# Editing a nanobody against an Rv0428c-like SH3 domain

An arginine on one strand of the target offers hydrogen bonds right beside a patch of small valine and alanine side chains. This mixed surface belongs to a histone acetyltransferase Rv0428c-like SH3 domain-containing protein from Micromonosporaceae, and the binder is a nanobody (VHH) of 121 residues. All structures and binding effects described here are computed, not measured.

Target sequence: MLGPQDVGHRVVVRRVVGVRDNRPLLTDALGTLTSITPTDLTIRTEAGQLTIARRSVVAAKRVPPPPQRRPGRG

Starting nanobody: QVQLQESGGGLVQPGGSLRLSCAASGRTLSTYLVSWFRQAPGKEREFVATANLEYDSRFYADSVQGRFTVSRDNAKNTVYLQMNSLKPEDTAVYYCAIGEPWKGKGGFDYWGQGTQVTVSS

Numbering runs sequentially along each chain and follows no antibody scheme. In the starting model, the binder's CDR3 loop meets that arginine, Arg14, while CDR2 runs along target residues Arg55 to Ala60 and the framework covers target Asn22 to Pro24. Each mutant is built on and compared with the best design so far, called the template.

## Mutant 1: L33F

Binder Leu33, in CDR1, rests against target Val58. Replacing it with phenylalanine is predicted to diminish binding, so the template stays. No reliable pose emerges to explain the loss, though a rigid ring may fit beside the valine less well than leucine does.

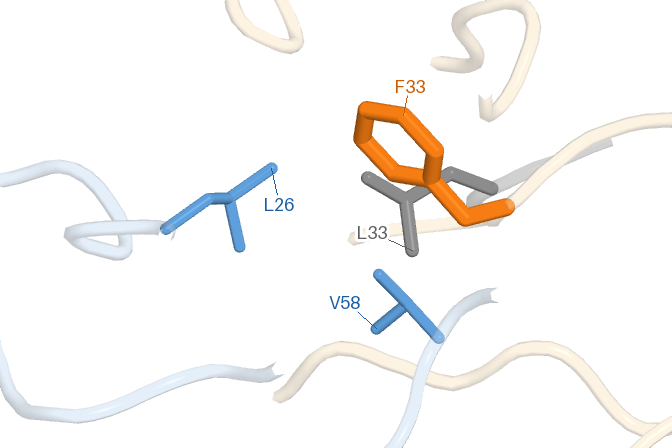
L33F near target Leu26 and Val58, with the old side chain gray, the new one orange and target residues blue. Only one of the repeated predictions is pictured each time, with dashes for its possible hydrogen bonds; only those that persist from model to model count as bonds in the text.

## Mutant 2: F59E and W102I

In CDR2, Phe59 lies on target Val16 and Gly18, while Trp102 in CDR3 spans target Val12, Arg14, Ala59, Ala60 and Lys61. The two edits are predicted to diminish binding greatly and are dropped. The pose is uncertain. A charge on a nonpolar patch and the loss of a broad indole ring could each be responsible.

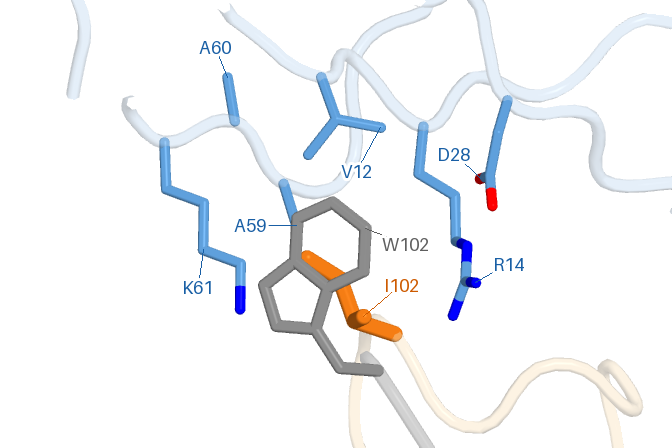
W102I among target Val12, Arg14, Ala59, Ala60 and Lys61.

## Mutant 3: S57G and K105S

Ser57 in CDR2 touches target Arg55 and Val57 and hydrogen-bonds to the Val57 backbone. Lys105 in CDR3 only grazes target Leu26. This pair is predicted to boost binding and enters the template.

Gly57 now pairs backbone to backbone with target Val57, and Ser105 brushes target Arg23. Binder Phe47 takes over from Glu44 in bonding to target Asn22, and binder Tyr55 gains a bond to the target Met1 backbone. Glycine may let the main chains approach more closely, although neither edit is tested alone.

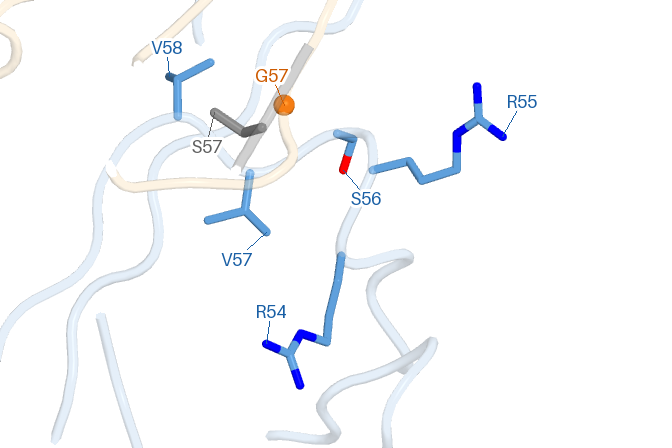
S57G beside the target stretch from Arg54 to Val58.

## Mutant 4: N52S

Asn52 in CDR2 sits against target Val58 and hydrogen-bonds to its backbone. Serine here is predicted to boost binding and is carried forward. It keeps both interactions, while binder Tyr55 moves a hydrogen bond from the backbone of target Met1 to that of Leu2. The shorter side chain perhaps does the same job with less crowding.

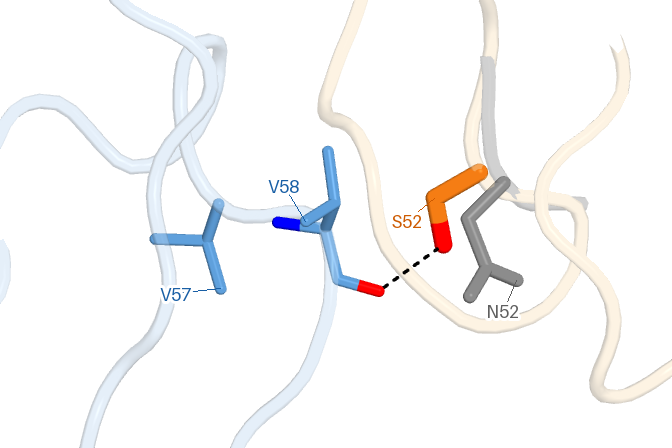
N52S next to target Val57 and Val58.

## Mutant 5: D56Y and F59V

Asp56 in CDR2 lightly touches target Arg54, Arg55 and Val57, and binder Phe59 now covers target Val16 through Val19. With both replaced, predicted binding diminishes sharply, and the template stands. The complex cannot be modelled with confidence. Valine may be too short to cover the strand, or tyrosine may suit the nearby arginines less than aspartate.

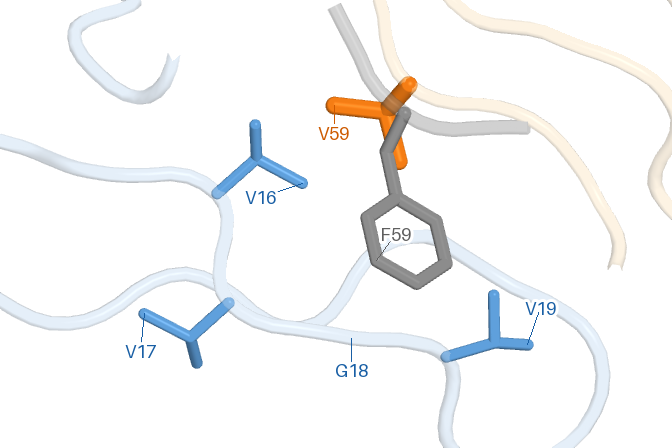
F59V laid onto the earlier design's pose, with target Val16 through Val19.

## Mutant 6: L33W, Y55I and D56R

Binder Leu33 meets target Val58, and Asp56 skims target Arg54, Arg55 and Val57. Tyr55 in CDR2 nestles among target Met1 and Val57 through Ala60, bonding to the backbones of Leu2 and Ala60. The combination is predicted to diminish binding and is set aside.

Trp33 reaches target Pro24, Leu26 and Val58, and Arg56 bonds to the backbone of target Pro38, but Ile55 has no lasting contact. The gains apparently fail to repay what the tyrosine provided.

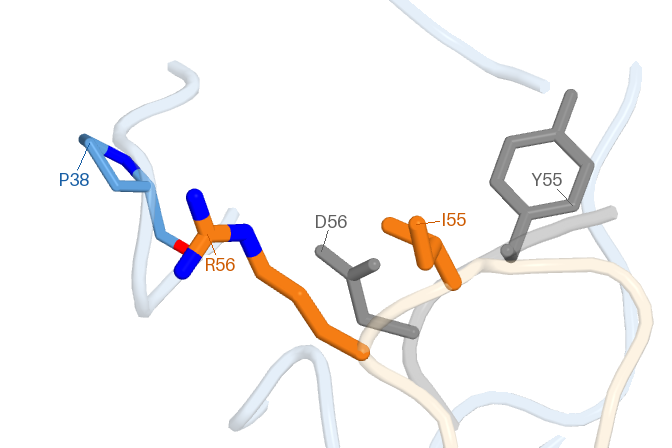
Y55I and D56R with target Pro38, the old binder laid onto the new pose.

## Mutant 7: S35H, E54D and G104F

Ser35 in CDR1 grazes target Pro24. Glu54 in CDR2 touches target Met1 and bonds to its backbone, and the backbone of Gly104 in CDR3 bonds to target Arg14. Together the edits are predicted to boost binding, and all three join the template.

Phe104 lies against target Arg23, as binder Phe108 now does, while the backbone of binder Lys103 takes up bonding to Arg14. His35 and Asp54 make only faint contact. Aromatic rings pair well with arginine's flat, charged end, a plausible source of the gain, but the edits are not separated.

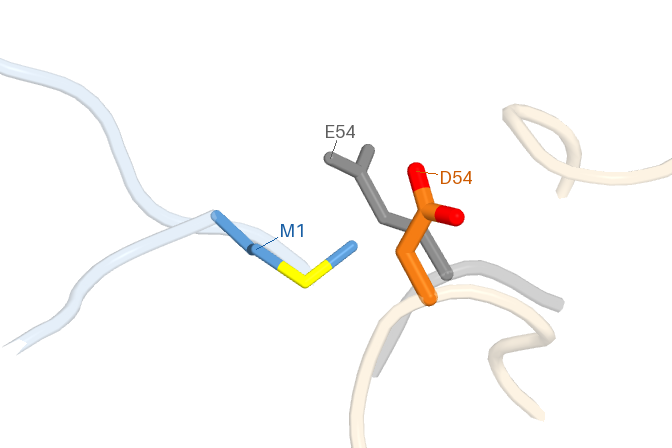
E54D beside target Met1.

## Mutant 8: R58L, W102Q and F108Y

Arg58 in CDR2 pairs its backbone with that of target Arg55. In CDR3, Trp102 covers the patch around target Arg14, and Phe108 contacts target Arg23 and Pro24. These edits are predicted to diminish binding severely, and none is kept. No dependable pose results. Trading the indole for a smaller, polar glutamine is a likely cost, though the other edits may contribute.

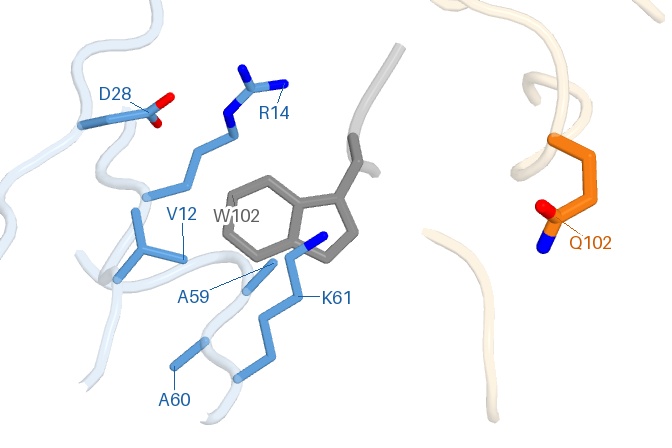
W102Q laid onto the earlier design's pose, near target Val12, Arg14 and Ala59 through Lys61.

## Mutant 9: Y55T, F59R and P101K

Binder Tyr55 fills the space by target Met1 and Ala60, and Phe59 covers target Val16 through Val19. Pro101 in CDR3 touches target Ala59 and bonds through its backbone to target Arg14. Predicted binding diminishes greatly, leaving the template unchanged. The binder's placement is unclear. Two rings are lost, and the added positive charges may be repelled by this arginine-rich target.

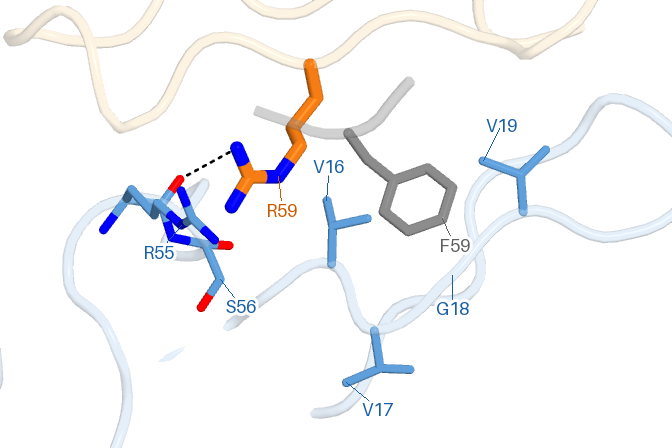
F59R with target Val16 through Val19, Arg55 and Ser56.

## Mutant 10: D56E

In the current template, binder Asp56 forms a salt bridge with target Arg54. Lengthening it to glutamate is predicted to leave binding about the same, so aspartate stays. Glu56 keeps the bridge and also leans on the arginine, suggesting that either acid can reach its partner.

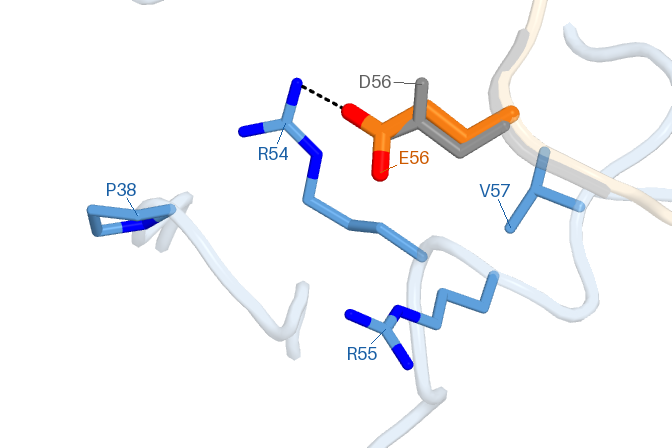
D56E near target Pro38, Arg54, Arg55 and Val57.

## Mutant 11: G57S, F59H and P101E

Binder Gly57 pairs with the backbone of target Val57, Phe59 lies along target Val16 through Val19, and Pro101 meets target Arg14 and Ala59. The set is predicted to diminish binding markedly and is discarded. Without a trustworthy pose, the cause stays open: serine restores a side chain where the backbones meet, histidine is more polar than phenylalanine, and glutamate lacks proline's rigidity.

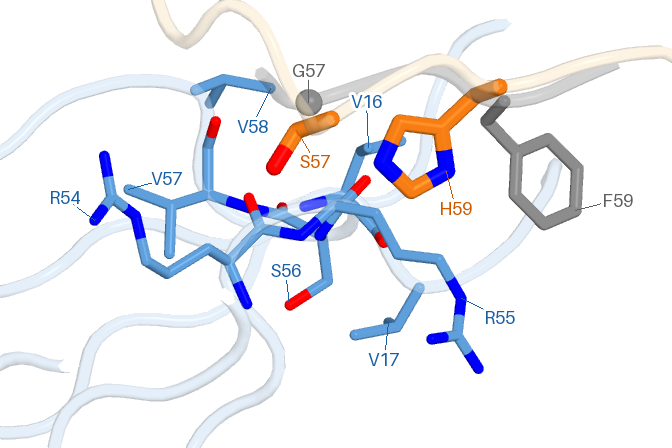
F59H and G57S laid onto the earlier design's pose, with target Val16, Val17 and Arg54 through Val58.

## Mutant 12: D54T and S105Q

Binder Asp54 hardly reaches target Met1, while Ser105 now rests on target Arg23. Predicted binding is essentially unchanged by these edits, and the template is retained. Thr54 settles against Met1 and Gln105 hydrogen-bonds to Arg23, but binder Tyr55 loses its bond to target Leu2. The gains and the loss may cancel.

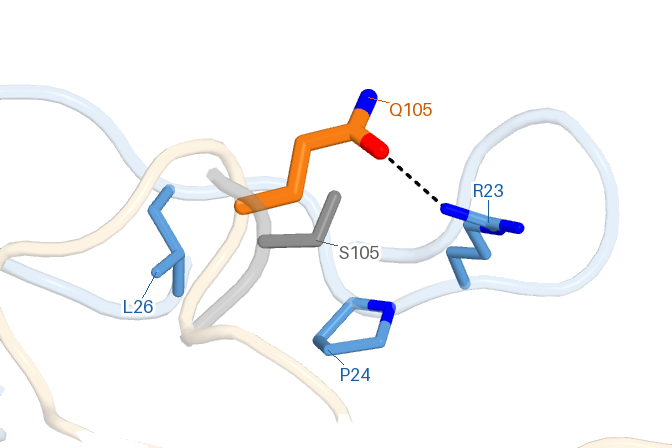
S105Q beside target Arg23, Pro24 and Leu26.

## Mutant 13: D56N and F108K

Binder Asp56 bridges to target Arg54, and Phe108 sits on target Arg23 and Pro24. Changing both is predicted to diminish binding greatly, so neither edit survives. Asn56 loses the salt bridge and merely brushes target Arg55, Lys108 finds no stable partner, and binder Tyr55 lets go of target Leu2. Both edits make the binder more positive near target arginines, which probably compounds the lost packing.

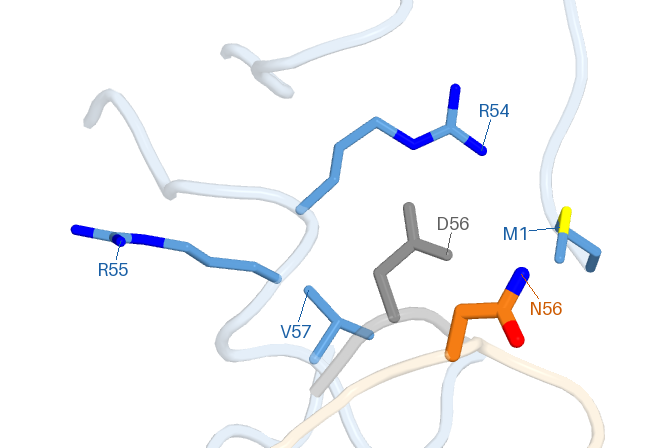
D56N with target Met1, Arg54, Arg55 and Val57.

## Mutant 14: Y55I

Binder Tyr55 contacts target Met1 and Val57 through Ala60 and bonds to the Leu2 and Ala60 backbones. On its own, isoleucine here is predicted to diminish binding steeply, and tyrosine remains. Although the pose is unresolved, this single edit isolates the position. Hydrophobicity alone seems insufficient, since isoleucine offers neither a flat ring nor a hydroxyl.

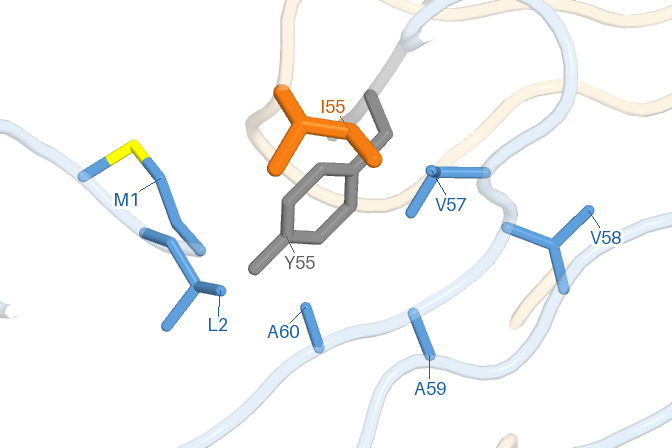
Y55I among target Met1, Leu2 and Val57 through Ala60.

## Mutant 15: D54Y, Y55H and F104A

Binder Asp54 skims target Met1, Tyr55 occupies its niche by target Ala60, and Phe104 leans on target Arg23. The three edits are predicted to diminish binding heavily and are not adopted.

Tyr54 takes over part of the niche, touching target Met1, Ala59 and Ala60 and bonding to the Ala60 backbone. His55 and Ala104 hold no steady contact, and framework contacts around target Asn22 rearrange. A tyrosine one position earlier may reach the site only by shifting the binder.

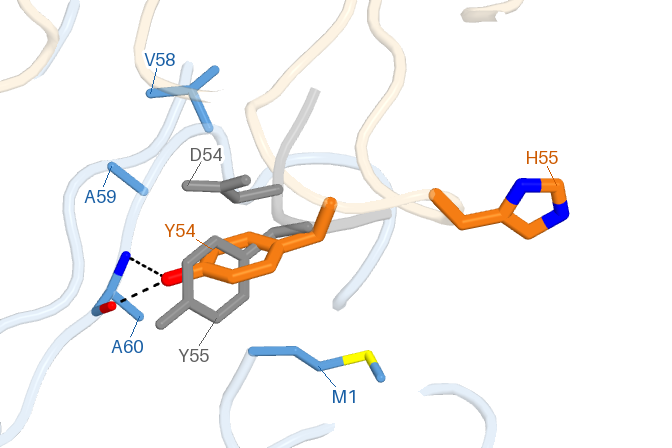
Y55H and D54Y with target Met1 and Val58 through Ala60, the old binder laid onto the new pose.

## Mutant 16: Y55T, G57I and F59L

Along CDR2, Tyr55 engages the target around Met1 and Ala60, Gly57 pairs with target Val57, and Phe59 covers target Val16 through Val19. Editing all three greatly diminishes predicted binding, and the template holds. No convincing pose is found. Losing both rings while crowding the backbone pairing with a branched side chain could undo the loop's fit.

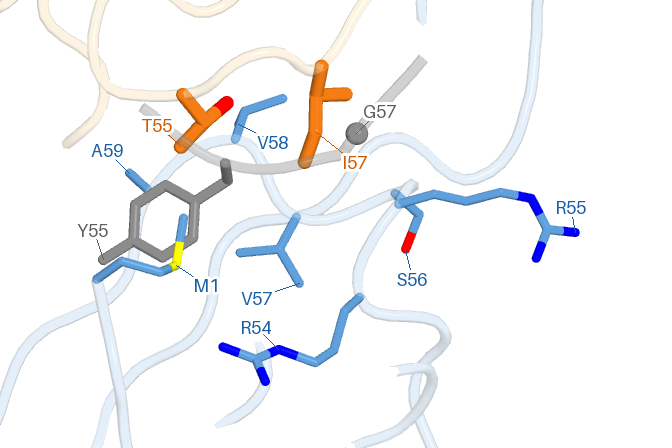
Y55T and G57I near target Met1 and Arg54 through Ala59.

## Mutant 17: L33M, Y55D and F59L

Binder Leu33 and Tyr55 both contact target Val58, the tyrosine also reaching Met1 and Ala60, while Phe59 rests on target Val16 through Val19. These replacements are predicted to diminish binding drastically and are rejected. The binding geometry is doubtful. Aspartate would put a charge among nonpolar side chains, a probable penalty that cannot be separated from the other edits.

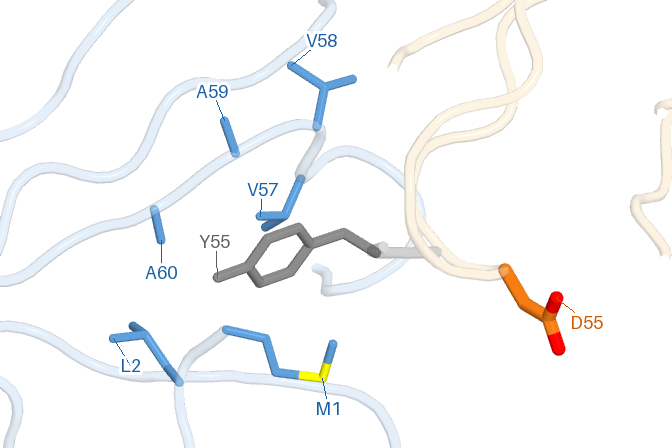
Y55D laid onto the earlier design's pose, with target Met1, Leu2 and Val57 through Ala60.

## Mutant 18: G57Y

Binder Gly57 hydrogen-bonds to target Val57, main chain to main chain. A tyrosine here is predicted to diminish binding strongly, so glycine stays. Tyr57 touches target Val16, Pro24 and Val58, but the backbone pairing disappears, as do bonds from binder Arg45 and Phe47 to target Asn22. The ring probably acts as a wedge, costing more than its new contacts return.

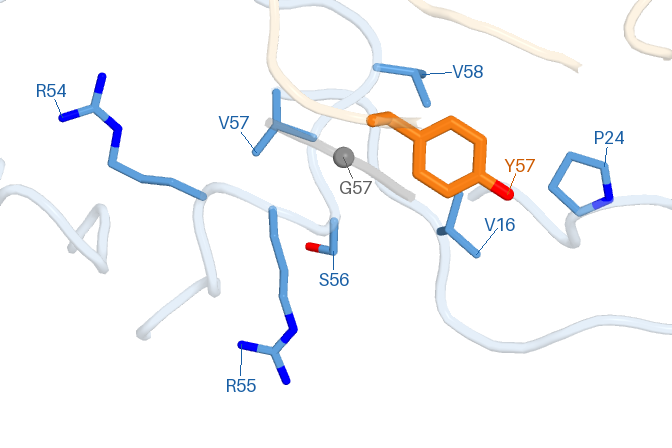
G57Y with target Val16, Pro24 and Arg54 through Val58.

## Mutant 19: Y55F and D56S

Binder Tyr55 bonds to the backbones of target Leu2 and Ala60, and Asp56 pairs with target Arg54. Removing the hydroxyl and the charge together is predicted to diminish binding greatly, and the template is kept. Phe55 has no persistent contact despite its ring, and Ser56 only grazes target Met1 and Arg55. The hydroxyl may hold the ring in place, though the lost salt bridge could also matter.

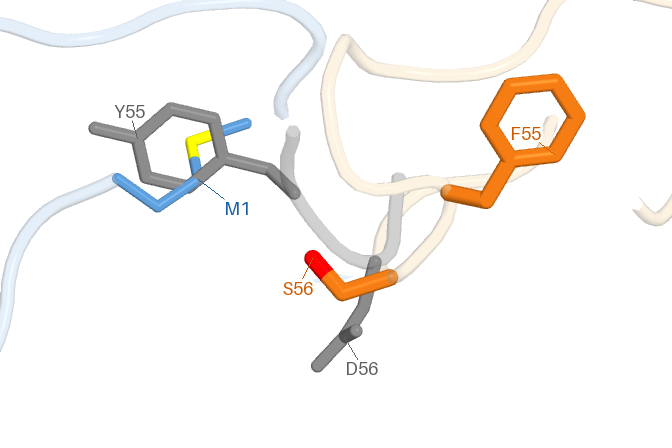
Y55F and D56S with target Met1, the old binder laid onto the new pose.

## The design with S35H, N52S, E54D, S57G, G104F and K105S

The best design overall is mutant 7, which also carries the edits of mutants 3 and 4. It is predicted to bind far better than the starting nanobody, and its interface is modelled with confidence.

Final nanobody: QVQLQESGGGLVQPGGSLRLSCAASGRTLSTYLVHWFRQAPGKEREFVATASLDYDGRFYADSVQGRFTVSRDNAKNTVYLQMNSLKPEDTAVYYCAIGEPWKFSGGFDYWGQGTQVTVSS

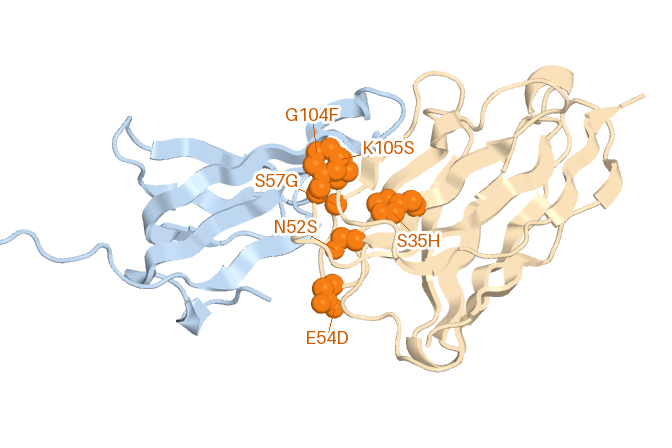
The whole final complex, with the target pale blue, the binder pale orange and side chains that differ from the start as orange spheres.

## What this target wants from a binder

The predictions favor a CDR2 that lies close along the target backbone. Small residues suit that approach: serine at binder position 52, against target Val58, and glycine at 57, against target Val57. Binder position 55 favors tyrosine, with a ring for packing and a hydroxyl for hydrogen bonding, and position 56 accepts either acid opposite target Arg54.

The models also favor aromatic cover, with binder Phe59 on target Val16 through Val19, Trp102 beside target Arg14, and Phe104 and Phe108 on target Arg23, although that evidence comes from combined edits. The CDR3 backbone holds target Arg14, the framework holds target Asn22, and leucine remains the preferred residue at binder position 33.

The predictions argue most directly against bulk at binder position 57 and against replacing Tyr55. With less certainty, they disfavor swapping the other interface rings for smaller or polar side chains, and adding positive charge near the target's arginines.